Client: Which residue stands out at this site on the DUF4365 domain-containing protein from Euryarchaeota?

Consultant: A helical isoleucine, which meets our 71-residue minibinder through both its side chain and its backbone. All structures and outcomes here are computed predictions of the interface, not measurements.

Client: The target sequence is: MSLTREHRQEDLSSAYISSVAAKAGYNCGRPSGHDYGIDLEIGDVEQIGKRRVDVGRRLHIQAKASHNFINSNDDNCIHYDLKIGTYNTLILEDRANPAILILYCMPSDEDDWLSVYEECTTLRHCGYWMSLRGMPASTNRVTQGIKIPKEQMFTDSSLKSIMDRIKGGELP

The starting binder is: RTLKEINDEVKAQFAKKYKIKDAIPVSFFGYDKGELLILEKNGKTYAASVFIKKKGDKFKVLIPFYELKKN

The two are predicted to dock like this:
């Protein structure tokens, strides 16, 4: 018995996000207790004297994996139809921890998802992040279209910038 | 009440059970004041981060609390 295609795509998105967090030097894992629509959390540590201390800052992540997106050159955005429940959760401003969407863009052919060679391992393709905080509520029934700027690729460098902004009291 | 008064109340509650070894200012998006407490009890060390946001006459408080593991 194997996992469904959808579950395998979700697990690959989690692996991508975890790999980026590991490279950037952050803890990444599933939230303890009830997550209420949050798939992963990323936490930082600070050097306090001789100790590395988890200060308790968390970046909450709603992870989506999809091969059904539009890579648009006209506006340099990834266009994606986000389920309305997820959209309405991510726009909330009164959160204990900031939250972002990460859309992991994948090819439809599963033979292209993961390639393992002696020299390298390749996951296709990459993720893009977006903060939806404070966006207008949607009355749509099924999905809300969003446009994610392509410059918001989720990388170790962009994650470091996001976490530095959160630490400094700024919106990511 | 002020952010300092709320923070001092939280620290007083911790001081009933723990020795406060250090208190270090920290910051976090969404909060007006943050302080990391290094606490000791029975040979174990703990971290408690006190994050406070004032909204009008009310306060929102987040206190991550856990034991620090060696290394």
């Amino acid at each position: 018995m194997s996992l469904t295609r959808e579950h395998r795509q979700e697990d690959l998105s989690s692996a991508y996000i975890s790999s980026v967090a590991a490279k950037a030097g952050y803890n990444c894992g599933r939230p303890s207790g009830h997550d209420y629509g949050i798939d992963l959390e990323i936490g930082d540590v600070e050097q306090i004297g001789k100790r590395r201390v988890d200060v308790g800052r968390r970046l909450h992540i709603q992870a989506k994996a999809s091969h059904n997106f539009i890579n648009s050159n006209d506006d340099n955005c990834i266009h994606y139809d986000l389920k309305i429940g997820t959209y309405n959760t991510l726009i909330l401003e009164d959160r204990a921890n900031p939250a972002i969407l990460i859309l992991y863009c994948m090819p439809s052919d599963e033979d292209d998802w993961l390639s393992v060679y002696e020299e390298c391992t390749t996951l296709r393709h990459c993720g893009y992040w977006m903060s939806l905080r404070g966006m207008p509520a949607s009355t749509n029934r099924v999905t809300q279209g969003i446009k994610i700027p392509k410059e918001q690729m989720f990388t170790d460098s962009s994650l470091k910038s996001i976490m530095d902004r959160i630490k400094g009291g700024e919106l990511p | 009440r002020t952010l300092k008064e709320i923070n001092d109340e939280v620290k007083a509650q911790f001081a009933k059970k723990y020795k406060i070894k250090d208190a270090i200012p920290v910051s976090f998006f969404g909060y007006d004041k943050g302080e990391l407490l290094i606490l000791e009890k029975n040979g174990k060390t703990y971290a408690a981060s006190v994050f406070i946001k004032k909204k009008g006459d009310k306060f929102k408080v987040l206190i991550p609390f856990y034991e620090l593991k060696k290394n």

How do they fit together?

Consultant: That isoleucine is the target's I166. A binder loop lays F28 and F29 against it and the target's P98. The binder's strands and neighbouring loops cover target residues I48 and V53 to G56, and reach D94.

Client: The opening round combines I24L and K60D. Do they bring stronger predicted binding than the starting design?

Consultant: No, predicted binding about matches it, so neither is kept. Leucine, like isoleucine, rests against the target's I48. Binder K60 loses its salt bridge to target D94 and its hydrogen bond to the R95 backbone, and the aspartate puts like charges together. Binder K53 picks up a bridge to D94, which may compensate.

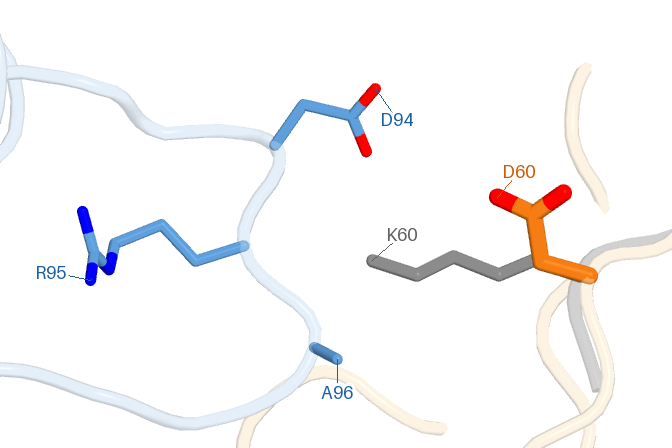
Binder K60D near target D94, R95 and A96, with the old side chain gray, the new one orange and target residues blue. The close-ups each come from a single predicted structure, whose polar contacts are dashed; some don't hold up in repeat predictions, and the text doesn't count them.

Client: Is the variant with Y31S and Y66G a stronger or weaker binder in the predictions?

Consultant: Far weaker, with no reliable placement on the target. Binder Y31 hydrogen-bonds to the target's A96 backbone, while binder Y66 lies against target D54 and bonds to its backbone. The small replacements probably cannot span those gaps, and glycine may loosen the strand, but the effects cannot be separated.

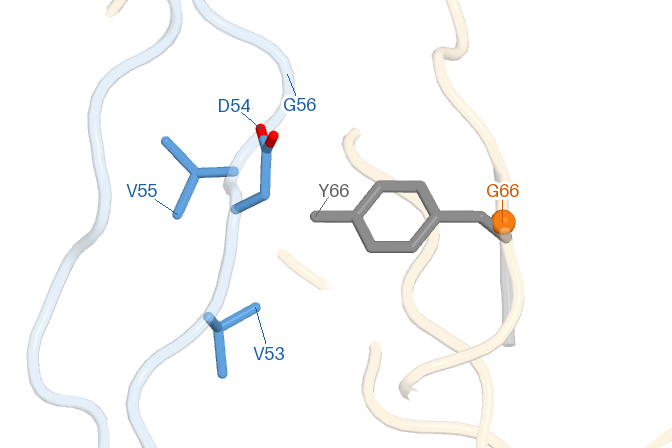
Binder Y66G beside target V53, D54, V55 and G56.

Client: Is predicted binding preserved with F28W?

Consultant: No, it is sharply reduced, and the pose becomes uncertain. Binder F28 nestles among target R57, N97, P98 and I166. Tryptophan's double ring is probably too bulky for that space.

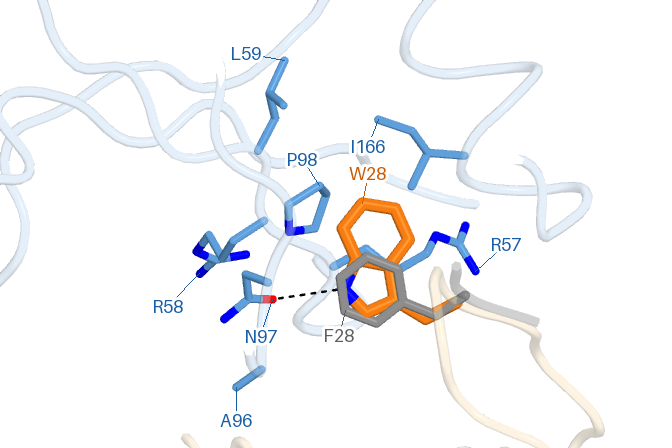
Binder F28W among target R57, N97, P98 and I166.

Client: How does F29M with F51V stack up against the current lead, still our starting design?

Consultant: Far behind in predicted binding, without a dependable pose. Binder F29 covers target P98, R133, I166 and G169 to L171, whereas binder F51, on a strand, only grazes target V55 and R57. Flexible methionine may suit that patch poorly, or valine may weaken the binder's own packing.

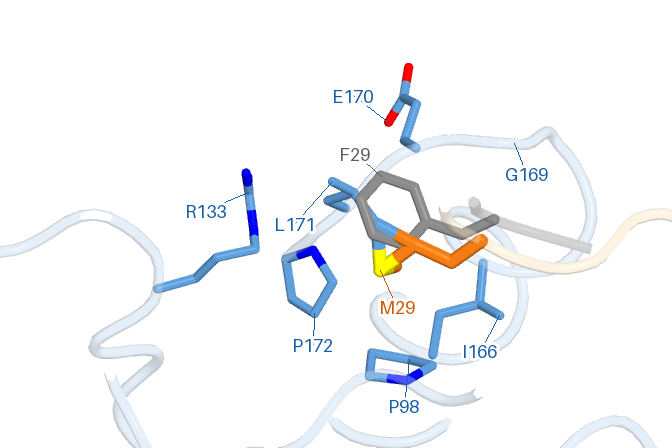
Binder F29M near target P98, R133, I166 and L171.

Client: What verdict would you give L68K?

Consultant: Neutral; predicted binding is essentially flat, so it is not kept. Lysine still leans on the target's V53, presumably with its hydrocarbon stem standing in for leucine. The bridge from binder K53 to target D94 appears again.

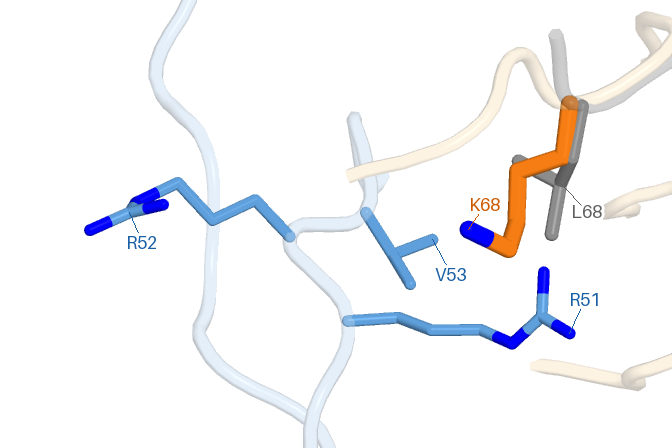
Binder L68K beside target R51, R52 and V53.

Client: Does L62P bring stronger predicted binding than the current lead?

Consultant: No, it weakens, and the placement is doubtful. Binder L62 only brushes target A96 and N97, so lost contact explains little. It sits in a strand, however, which proline could distort because it lacks a backbone amide hydrogen.

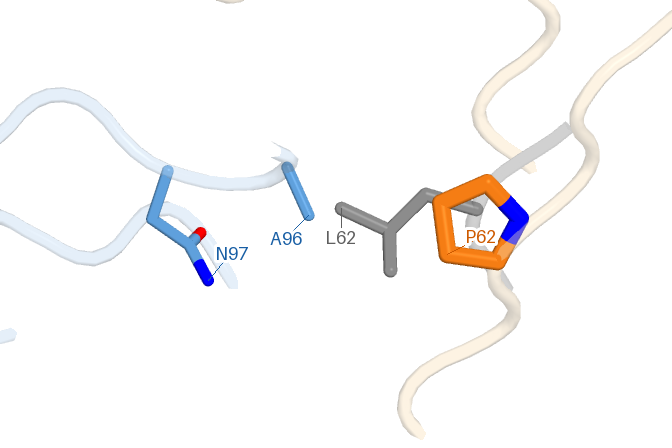
Binder L62P near target A96 and N97.

Client: Is the Y66H variant predicted to be stronger or weaker?

Consultant: Stronger, and it becomes the current lead. Histidine keeps a ring against the target's D54 but gives up tyrosine's hydrogen bond to that backbone. Binder K53 bridges to target D94, though it also does so in variants that gain nothing. The smaller polar ring may suit the acidic neighbour, but the contacts do not clearly explain the gain.

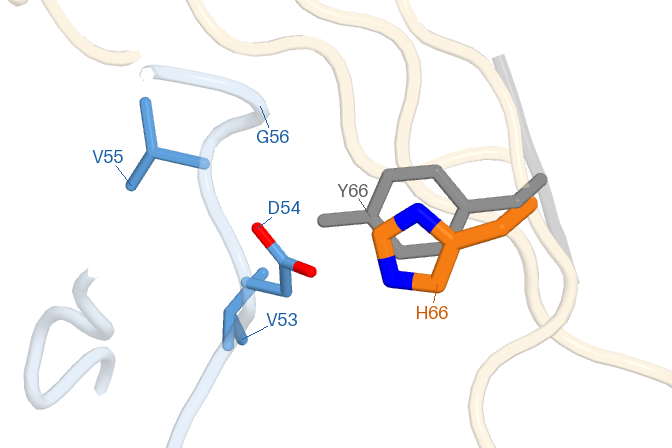
Binder Y66H beside target V53, D54, V55 and G56.

Client: Is predicted binding preserved with F29Y and H66Y together?

Consultant: No, it is reduced, and the lead stands. Binder Y29 keeps phenylalanine's contacts and adds a hydrogen bond to target R133, while binder Y66 regains its bond to the target's D54 backbone. Extra hydrogen bonds do not guarantee a better design. Undoing the histidine mutation could account for the drop, so F29Y's own effect is unclear.

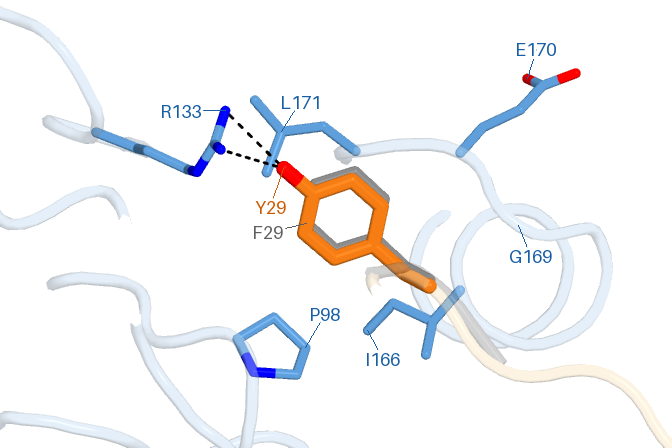
Binder F29Y near target P98, R133, I166 and L171.

Client: How does F28M stack up against the current lead?

Consultant: Behind it in predicted binding. Methionine retains the target's R57 but loses N97, P98 and I166. Elsewhere, binder K60 gains a bond to the target's R95 backbone, binder S49 stops nestling against target V55, and the bridge from binder K53 to target D94 goes. A flexible chain seems to fill this pocket less well than a flat ring.

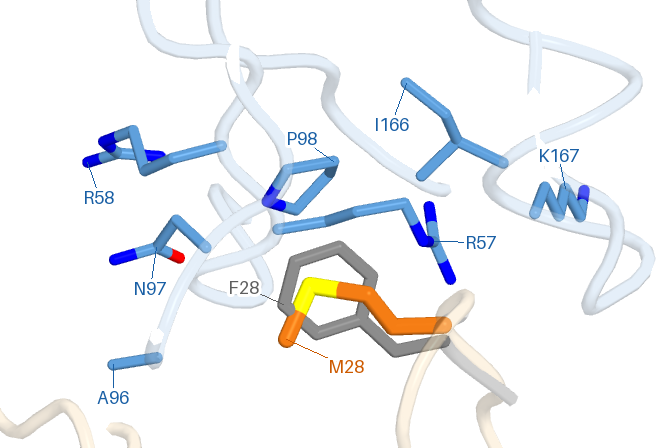
Binder F28M among target R57, N97, P98 and I166.

Client: What is your verdict on S49D?

Consultant: Very unfavourable; predicted binding falls steeply and no trustworthy pose emerges. Binder S49 sits on a strand, touching target V55 and hydrogen-bonding to its backbone. Aspartate is larger, cannot normally donate a hydrogen bond, and would probably bury a charge near target D54.

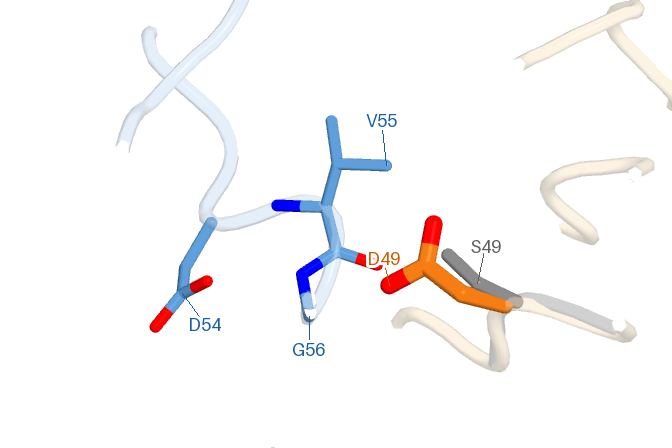
Binder S49D, overlaid on the earlier design's pose, beside target D54, V55 and G56.

Client: Do F28Y and F29T together bring stronger predicted binding?

Consultant: Yes, and both go into the current lead. Binder Y28 keeps its ring against target R57, P98 and I166, and adds hydrogen bonds to N97 and the R58 backbone. Binder T29 gives up target P98 and R133 but hydrogen-bonds to the backbone of R165, I166, G168 and G169, retaining the backbone-to-backbone bond with I166.

Client: Why might a small polar residue suit that spot?

Consultant: The target's helix ends there, leaving backbone groups that a short hydroxyl side chain can plausibly cap. Neither mutation earns the credit alone, though. The pair also loosens contact from binder V26 and S49 to target V55, and from binder Y31 to target A96.

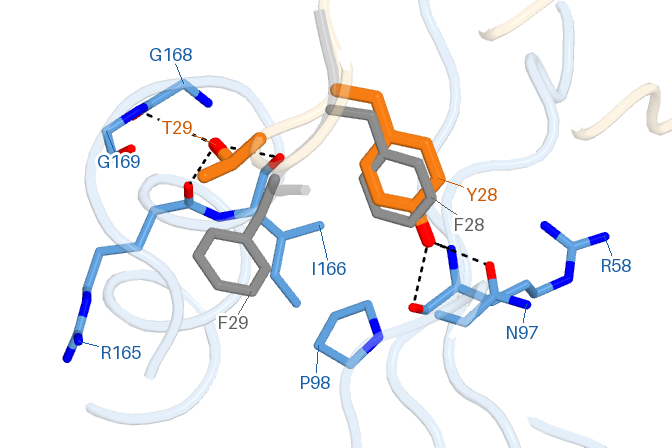
Binder F29T and F28Y with target R58, N97, P98 and R165 to G169.

Client: Is the variant with V26F and T29E predicted to be stronger or weaker?

Consultant: Far weaker, with no credible pose. Binder V26 only skims target E46, V55 and R57, yet phenylalanine could crowd them. Glutamate removes binder T29's hydroxyl and may bring negative charge up to the target's backbone carbonyls. Either could be responsible.

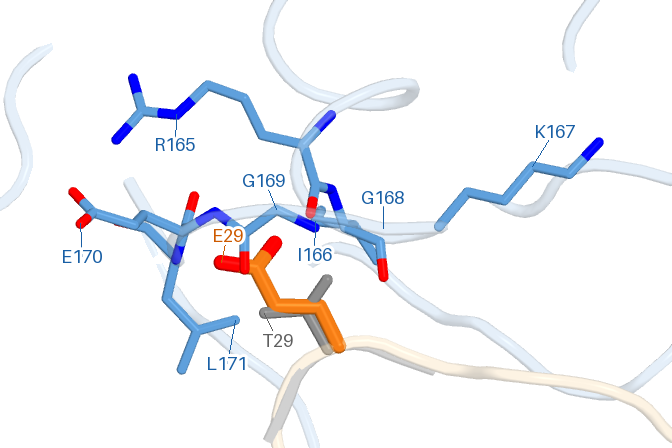
Binder T29E, overlaid on the earlier design's pose, near target R165 to L171.

Client: Is predicted binding preserved with V26L and K69L?

Consultant: Preserved and improved, so both join the current lead. Binder L26 settles against target V55, which valine scarcely reaches in the previous lead. Binder K69's faint contact with target R51 goes, and leucine there finds no steady partner. Binder F51 now meets target G56, and binder N71 meets target R51. The nonpolar fit of L26 is a plausible cause, but it is not isolated.

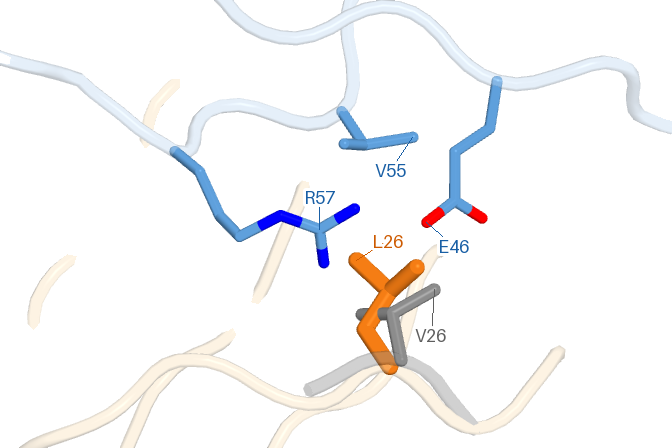
Binder V26L near target E46, V55 and R57.

Client: How does K60R stack up against the current lead?

Consultant: Roughly level in predicted binding, so lysine stays. Arginine keeps the salt bridge to target D94, lies against D94 and A96, and hydrogen-bonds to the R95 backbone. The additions bring no clear benefit, perhaps because lysine already supplies the charge.

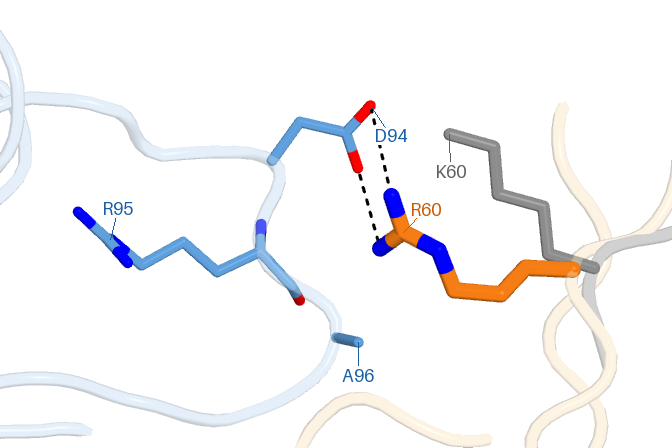
Binder K60R beside target D94, R95 and A96.

Client: What verdict would you give Q13K combined with K60R?

Consultant: Neutral; predicted binding hardly moves, and neither is kept. Binder position 13 is in a helix and has no lasting target contact with either side chain. Binder R60 again reaches target D94, R95 and A96, while binder N71 slips away from target R51.

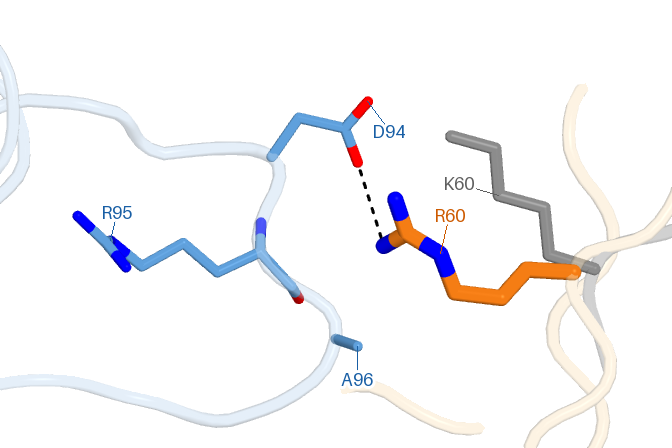
Binder K60R with target D94, R95 and A96.

Client: Do L26M and L62D bring stronger predicted binding?

Consultant: No, it weakens greatly, and the pose is unresolved. In the current lead, binder L26 rests on target V55 and binder L62 on target A96. Methionine may fit less snugly, and aspartate, a poor strand former, would put charge against a nonpolar residue. The blame cannot be assigned to either.

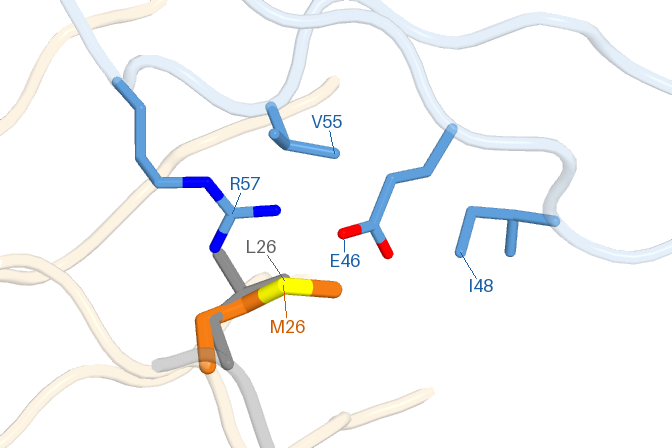
Binder L26M near target E46, I48, V55 and R57.

Client: Is L26F a stronger or weaker binder in the predictions?

Consultant: Far weaker, again without a reliable pose. The space beside target V55 accommodates valine or leucine but apparently not a rigid aromatic ring. This suggests phenylalanine alone could explain the earlier drop with V26F and T29E.

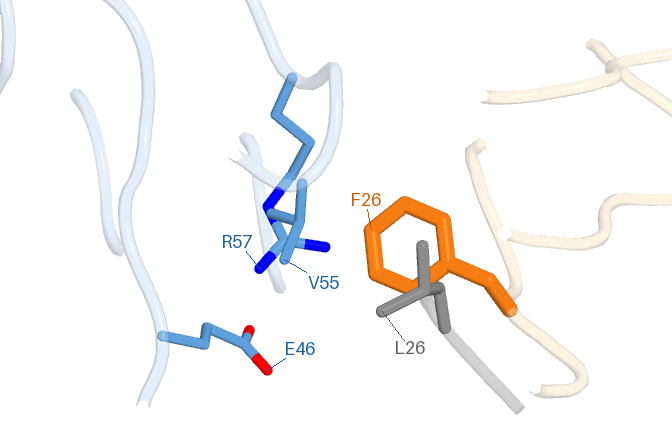
Binder L26F near target E46, V55 and R57.

Client: Which design comes out best overall?

Consultant: The one carrying V26L, F28Y, F29T, Y66H and K69L. Its predicted binding is far better than the start's, and its modelled interface is confident.

Its sequence is: RTLKEINDEVKAQFAKKYKIKDAIPLSYTGYDKGELLILEKNGKTYAASVFIKKKGDKFKVLIPFHELLKN

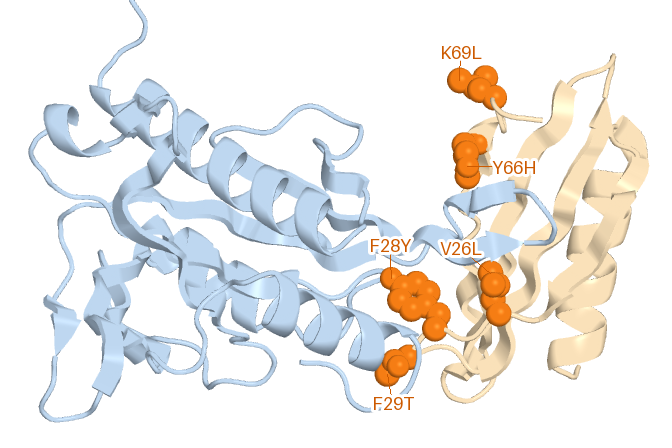
The final complex, with the target pale blue, the binder pale orange and side chains that differ from the start as orange spheres.

Client: So what does this target want from a binder?

Consultant: The predictions favour a loop fitted closely around the target's I166. Binder position 28 suits a single aromatic ring against target R57, P98 and I166, and position 29 suits a small hydroxyl side chain facing the helix end, with tyrosine and threonine supported as a pair. Binder S27 and Y31 add hydrogen bonds to the target's backbone.

Along target V53 to G56, they favour a branched aliphatic residue at binder position 26, a small hydrogen-bond donor at 49 and histidine at 66. Binder I24 and L36 cover target I48, and binder L62 covers target A96. Binder K53, K55 and K60 meet target D94, though position 60 appears tolerant, as does 68.

Client: And what should a designer avoid?

Consultant: The predictions argue against phenylalanine at binder position 26, tryptophan or methionine at 28, aspartate at 49 and proline at 62. Acidic residues at 29 or 62, methionine at 26 or 29, and stripping the rings from 31 and 66 are also suspect, though that evidence comes only from paired mutations.